Interviewer: The target is the flagellar protein FlgN from Lachnospiraceae: MNEELLLEILKQYRKQYNHVNEISRITRELETALQRNDTVSVQLLLGMRGEEMAEADGCRKNIRILSENVQEEDRERMERLLCAEPEVIRMEEGLTRQESSFLNQISDMHQKIKGILKAVVEVDKVLSKRLAGEKSYYVS

The starting nanobody, numbered sequentially, is: QLQLVESGGGLVQAGGSMRLSCAASGSVNSFYMGWHRQAPGKQRELVAAIFLLAINYDDSVKGRFTISRDNTKNTVYLQMNSLKVEDTAVYYCARGVVDRNLTLYWGQGTQVTVSS

This is the structural model for those sequences.
């Protein structure tokens, strides 16, 4: 495994984590703006969230590109270990201390990102159901 | 001025598949986008909607229909599989603007007819 490659992947996960935290914060503000019928803030917050989503997606694409830029001999190992549970990483033979450290930090970031996005999706479902379940307004 | 143009409707045999497209003149990324349908003698009803990261389906189409969007083309799709005669309806694309209330802007509709 290339330690410099793992570090670059970790940097992308950290960047993605920052964008996902912003998505979560903006989503909470969006709920508040909707509750108080603040149309100007709603439109601004929807736009801001869209920008953060695009940045997070960029990070995901960069991670994919980096993870595919490995020597053929490391490809199976990368697939097994990237974002693996800590016990899987701990049991893997032949990892340097620094490789294990980066893989554990990557795993930690990945789990944090998943948790935040899961919560955001649940809020989105509530907002979508509220909008979809309301009586339709026809533009005449 | 918002425009929504549906395409892809027509006649299909039961069990078949069909894909509807809705091209919007503006962004679909941050808006409620939905497919609704109206069968003869019935009220218009929600089929599928996408808003932010959430996707919702009417129970009658869940597992058979898939809504998706392509933000680079400002287009929303409805993939309809395992079609049944009861899916026969005019299908409308709707774009929602979220303010104090949800305000829906409708396309002209596209006929989907499922024959046995």
């Amino acid at each position: 495994m290339n330690e410099e490659l793992l570090l670059e992947i970790l940097k992308q996960y950290r960047k993605q984590y920052n964008h996902v935290n912003e998505i979560s914060r903006i989503t909470r503000e969006l709920e508040t703006a909707l509750q108080r019928n603040d149309t100007v803030s709603v439109q601004l917050l929807l736009g801001m969230r869209g920008e953060e989503m695009a940045e997070a997606d960029g990070c995901r694409k960069n991670i994919r590109i980096l993870s595919e830029n490995v020597q053929e001999e490391d490809r199976e190992r990368m697939e097994r270990l990237l974002c693996a549970e800590p016990e899987v990483i701990r049991m893997e033979e032949g990892l340097t201390r620094q490789e294990s450290s980066f893989l554990n930090q990557i795993s930690d970031m990945h789990q944090k990102i998943k948790g935040i996005l899961k919560a955001v999706v649940e809020v989105d479902k509530v907002l979508s159901k509220r909008l979809a379940g309301e009586k339709s307004y026809y533009v005449s | 001025q918002l425009q929504l143009v549906e395409s892809g409707g027509g006649l299909v045999q039961a069990g078949g598949s069909m894909r509807l497209s809705c091209a919007a003149s503006g962004s679909v990324n941050s808006f409620y986008m939905g497919w609704h349908r109206q069968a003869p003698g019935k009220q218009r009803e929600l089929v599928a909607a996408i808003f932010l990261l959430a996707i919702n389906y009417d129970d009658s189409v869940k597992g058979r229909f898939t809504i998706s969007r392509d933000n680079t083309k400002n287009t929303v799709y409805l993939q309809m599989n395992s079609l049944k005669v009861e899916d026969t309806a005019v299908y409308y694309c709707a774009r929602g603007v979220v303010d104090r209330n949800l305000t829906l802007y409708w396309g002209q509709g596209t006929q989907v007819t499922v024959s046995s």

Designer: All structures and binding changes here come from a model's predictions of each interface, not from measurements.

Interviewer: What does D99G/R100K/T103R do in the binder's CDR3?

Designer: D99 and R100 graze target T39, and T103 grazes target Y137. The variant is predicted to improve binding and becomes the baseline. The pose shifts, G99's backbone hydrogen-bonds to target T39, and binder F31 meets target L46. Glycine's flexibility may help, but its contribution isn't isolated.

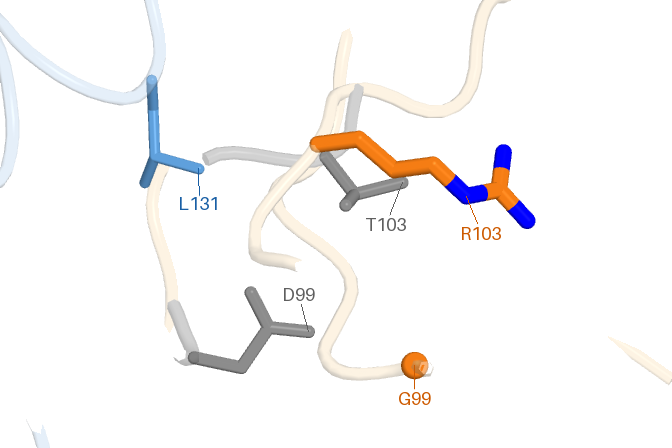
D99G/T103R near target L131, with old side chains gray, new ones orange and target residues blue. Each close-up shows one of several predicted models, with close polar atoms joined by dashes; the text counts only contacts that most of the models share.

Interviewer: And A54V/G99D?

Designer: A54, in CDR2, rests against target D124 and K125, while G99 bonds to target T39. Predicted binding is much weaker, with no reliable pose. Valine may crowd the helix, or aspartate may restrict the loop.

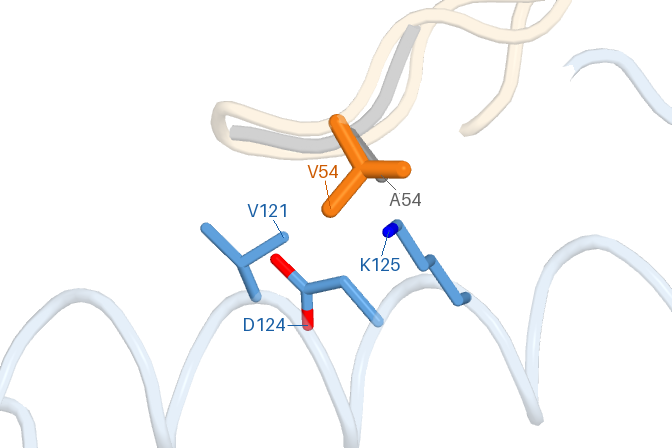
A54V overlaid on the baseline pose, beside target V121, D124 and K125.

Interviewer: What about Y32R/L53K/A54V?

Designer: Y32, in CDR1, touches target S128, L131 and A132. L53 lies against target M53 and V121, next to A54's contacts. This is predicted to be very harmful, leaving the binder's placement uncertain. Putting charges against largely nonpolar patches is a plausible cause.

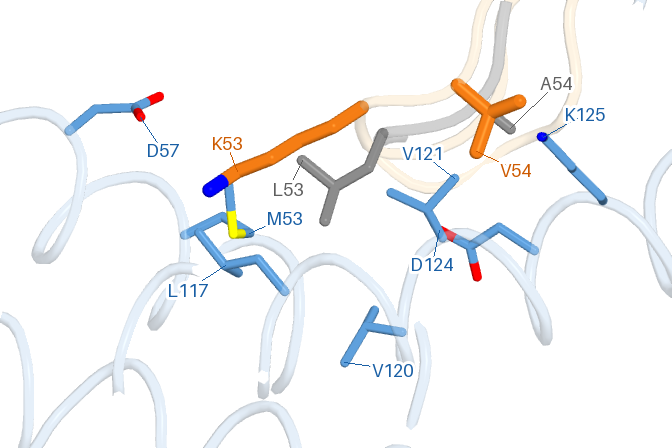
L53K/A54V overlaid on the baseline pose, near target M53, V121 and D124.

Interviewer: How does S30N/Y32E/R103Y fare?

Designer: S30 brushes target L46 and G50, while R103 brushes target L131, part of Y32's patch. The variant is a far poorer predicted binder, without a dependable pose. Glutamate may suit that patch badly, though any of the three could be responsible.

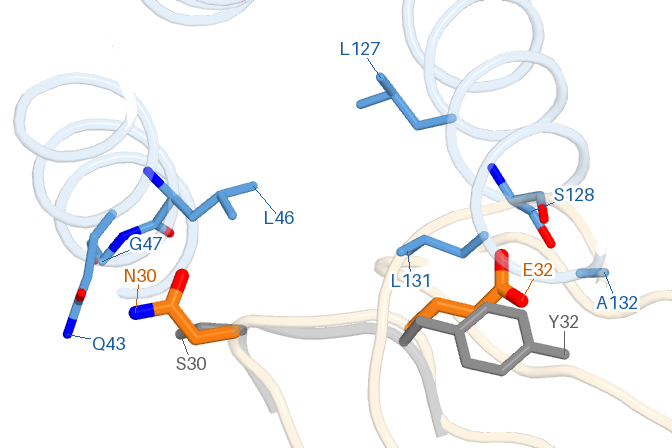
S30N/Y32E overlaid on the baseline pose, near target L46, L131 and A132.

Interviewer: What happens with V28F/N101S?

Designer: Neither original residue touches the target consistently. Predicted binding is stronger, and both replacements join the baseline. The new residues make no steady contact either, so there is no direct explanation. The pose shifts, bringing binder F51, L52 and L102 against target L131, L46 and T39 respectively, while binder G99 loses its hydrogen bond.

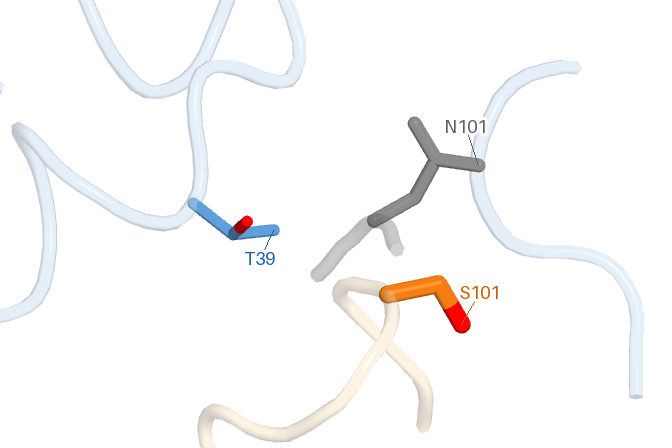
N101S near target T39, with the old binder overlaid on the new pose.

Interviewer: And L52N, in CDR2?

Designer: L52 sits against target L46, R49 and D124. The replacement is predicted to destabilize the complex greatly. Asparagine trades target L46 for M53 and hydrogen-bonds to D124. That bond may not repay the cost of stripping water from a polar amide.

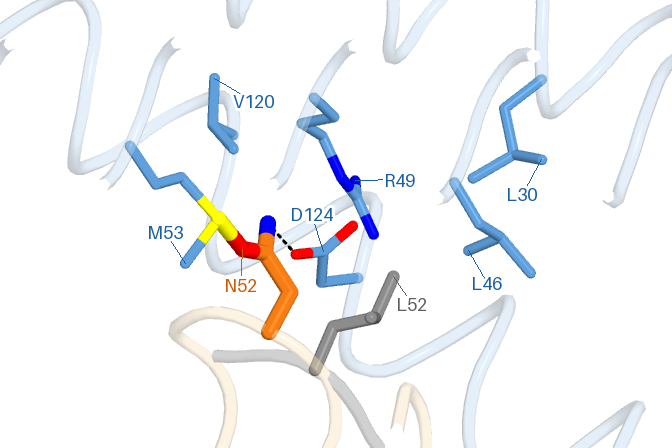
L52N among target L46, R49, M53 and D124.

Interviewer: What does Y32V do?

Designer: Y32 now leans on target A132. The replacement is predicted to be harmless but brings no gain, so tyrosine stays. Valine meets target Y137 and Y138 in a different pose, so the two side chains aren't necessarily interchangeable in the same spot.

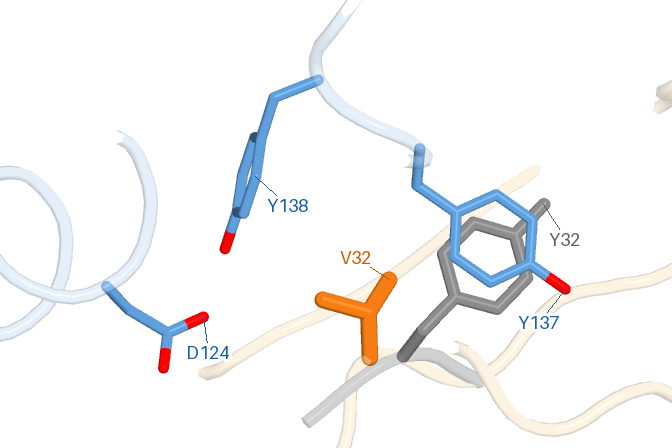
Y32V in the new pose, with target D124, Y137 and Y138.

Interviewer: How about L53I/N56R/G99A?

Designer: L53 touches target M53 and V121, and its backbone bonds to target D124. N56 hydrogen-bonds to target S128, while G99 has no steady partner. The variant is predicted to impair binding severely, and no trustworthy pose emerges. Isoleucine's branching or arginine's bulk could disturb those bonds.

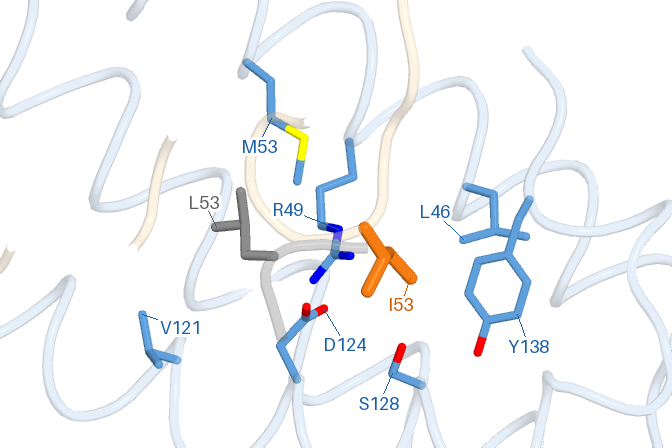
L53I near target M53, V121 and D124.

Interviewer: And L53E alone?

Designer: This replaces the same leucine against target M53 and V121. Predicted binding is far weaker, with no clear placement. Glutamate probably fits poorly because it brings a negative charge to a hydrophobic patch beside the target's acidic D124.

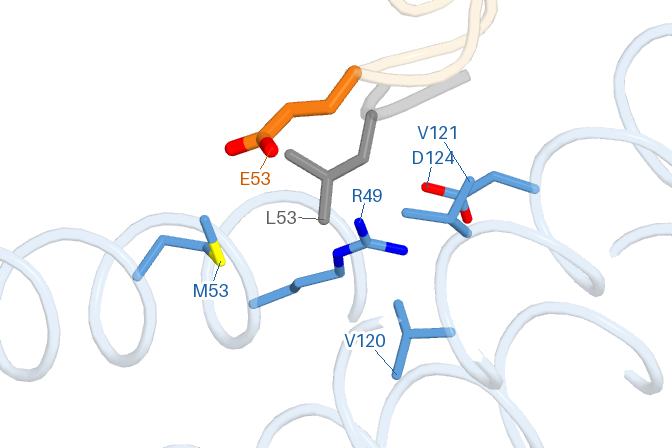
L53E overlaid on the baseline pose, near target M53, V121 and D124.

Interviewer: What about F51L/L53F/A54L?

Designer: F51 spans target D124, L127, S128 and L131, while L53 and A54 cover target M53, V121, D124 and K125. The variant is predicted to be very harmful and has no convincing pose. All three remain hydrophobic, which suggests that shape matters too.

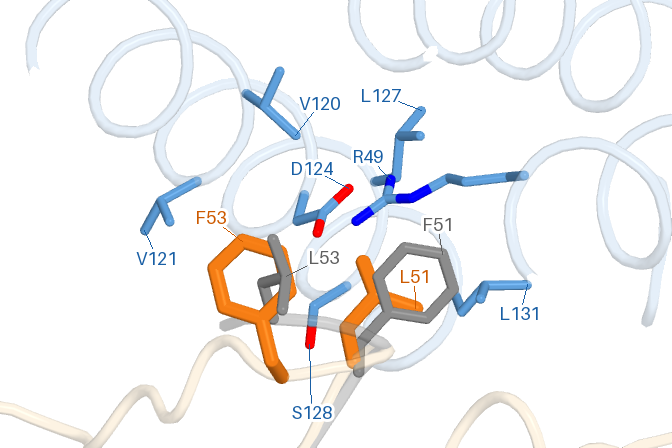
F51L/L53F overlaid on the baseline pose, near target V121, D124 and L127.

Interviewer: How does A54T/N56T/L102H fare?

Designer: A54 and N56 meet the target helix at D124, K125 and S128, and L102 touches target T39 and V42. This is a much poorer predicted binder, with its position unresolved. Branched threonines may fit the helix badly, or histidine may spoil a nonpolar contact.

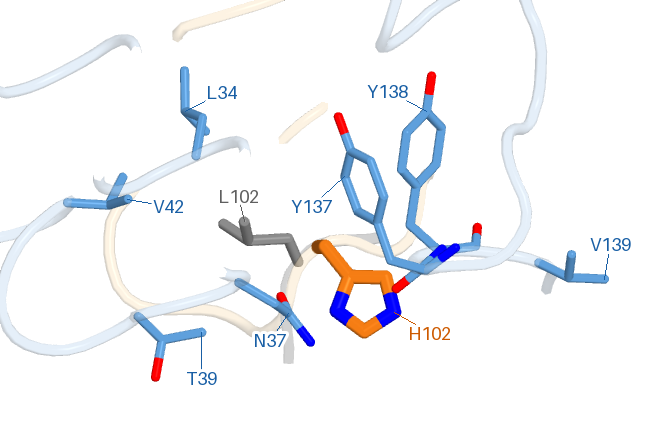
L102H overlaid on the baseline pose, near target T39 and V42.

Interviewer: And F31I/G99L/R103G?

Designer: F31 bridges target L46 and L131, whereas G99 and R103 lack steady contacts. The variant is predicted to destabilize the complex sharply, giving no reliable pose. Losing the aromatic bridge could explain it, as could altered CDR3 flexibility.

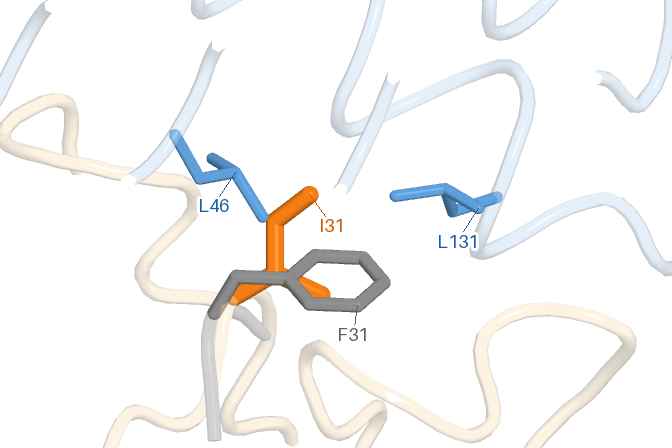
F31I overlaid on the baseline pose, with target L46 and L131.

Interviewer: What happens with G99D/L102I/L104E?

Designer: G99 has no regular partner, L102 contacts target T39 and V42, and L104 skims target L131. Predicted binding is much weaker, and the pose is uncertain. Two added negative charges or the reshaped side chain at 102 may unsettle CDR3.

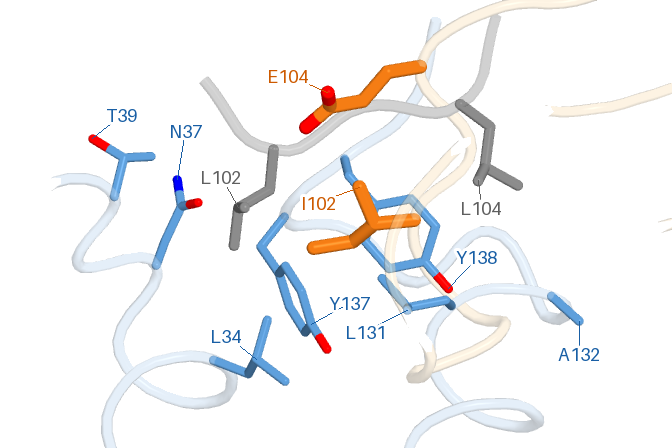
L102I/L104E overlaid on the baseline pose, near target T39, L131 and A132.

Interviewer: What does F51L do by itself?

Designer: F51 lies along the target helix from D124 to L131. The replacement is predicted to impair binding greatly, with no dependable pose. Leucine probably cannot match the ring's broad, flat surface.

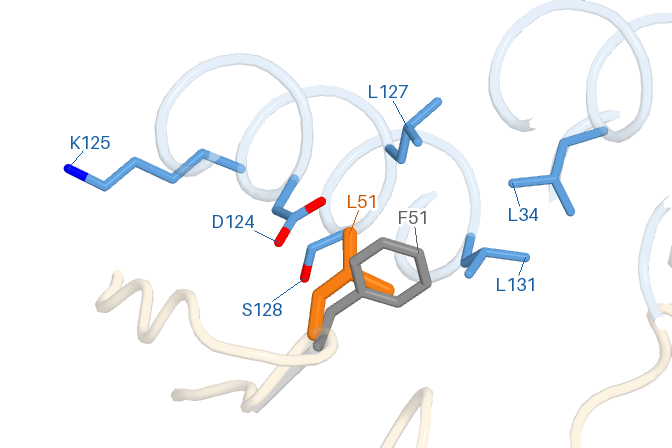
F51L overlaid on the baseline pose, beside target D124, L127, S128 and L131.

Interviewer: And F51Q?

Designer: It removes the same ring from target L127 and L131. This is also predicted to be very harmful, leaving no credible placement. With both polar and aliphatic substitutes disfavored, the ring itself seems important.

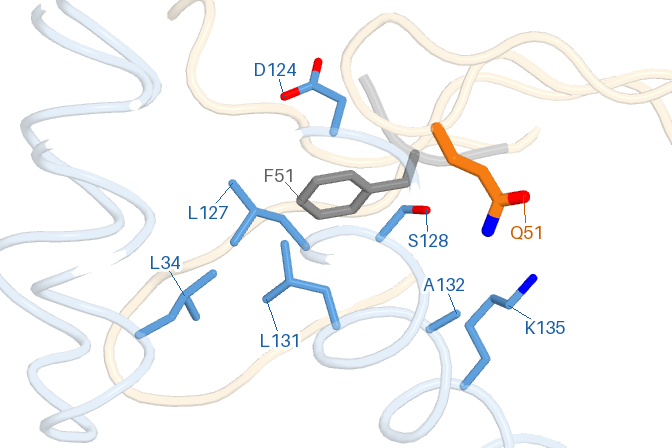
F51Q near target L127, S128 and L131.

Interviewer: How about L52G?

Designer: L52 contacts target L46, R49 and D124. The replacement is predicted to be helpful and enters the baseline. Glycine only grazes the target, but binder F51 gains target L46, binder L104 gains target A132, and binder K100's backbone bonds to target Q43. L52N shows the same F51 and K100 gains, so those alone can't explain it. Perhaps glycine makes room for its neighbors without burying an amide side chain.

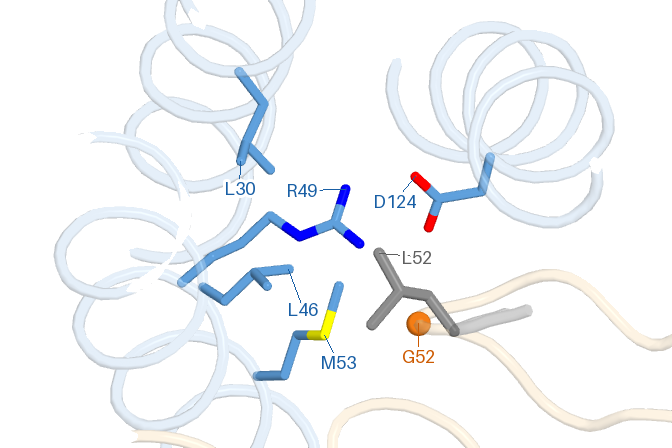
L52G among target L46, R49, M53 and D124.

Interviewer: What about Y32N/F51L/V97L?

Designer: Y32 touches target A132, F51 links target L46 to the helix carrying L127 and L131, and V97 brushes target Q43. Predicted binding is far weaker. In a shifted pose, L51 moves to target L117, V120 and V121, L97 takes target L131, and N32 makes little contact. Binder F31 loses its bridge. This fits a need for the ring at 51, although the other replacements may contribute.

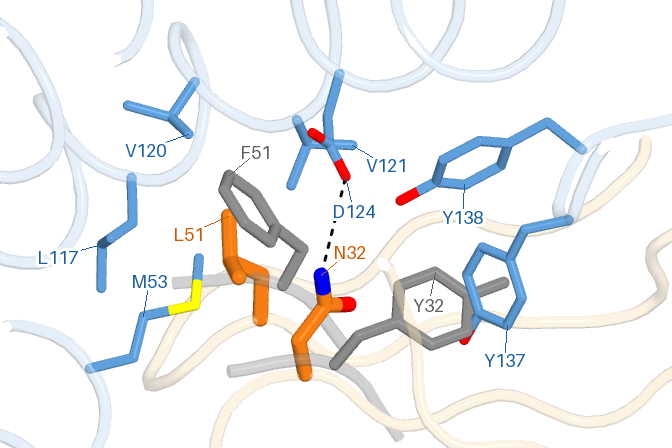
Y32N/F51L in the new pose, with target M53, L117, V120 and V121.

Interviewer: Which design comes out best?

Designer: The one carrying V28F/L52G/D99G/R100K/N101S/T103R. It is a far better predicted binder than the start, though confidence in its modelled interface is moderate. Its sequence is: QLQLVESGGGLVQAGGSMRLSCAASGSFNSFYMGWHRQAPGKQRELVAAIFGLAINYDDSVKGRFTISRDNTKNTVYLQMNSLKVEDTAVYYCARGVVGKSLRLYWGQGTQVTVSS

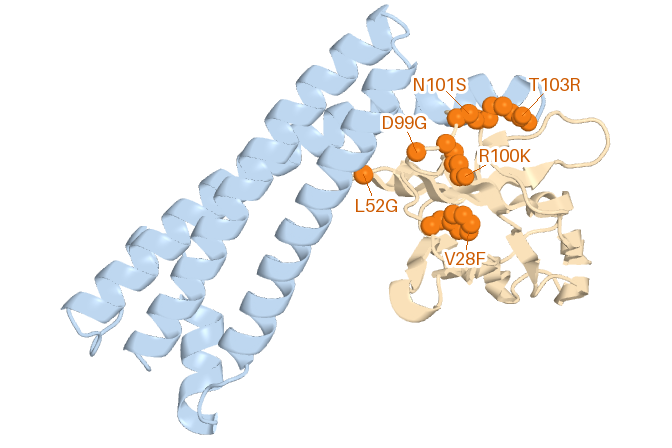
The final complex, with the target pale blue, the binder pale orange and side chains that differ from the start as orange spheres.

Interviewer: So what does this target want from a binder?

Designer: The predictions favor well-fitted hydrophobic side chains against its helices. The clearest cases are binder F51, whose ring covers target L46, L127 and L131, and binder L53, which meets target M53, L117 and V120 while its backbone bonds to target D124. Between them, glycine is preferred at 52.

The evidence is less direct for aromatic F31, small A54, N56 and nonpolar L102, since they change only in combinations. In CDR3, the backbone of residues 99 to 101 hydrogen-bonds to target Q43, so loop shape probably matters there. The predictions argue against removing the ring at 51, placing asparagine at 52 or introducing charge at 53.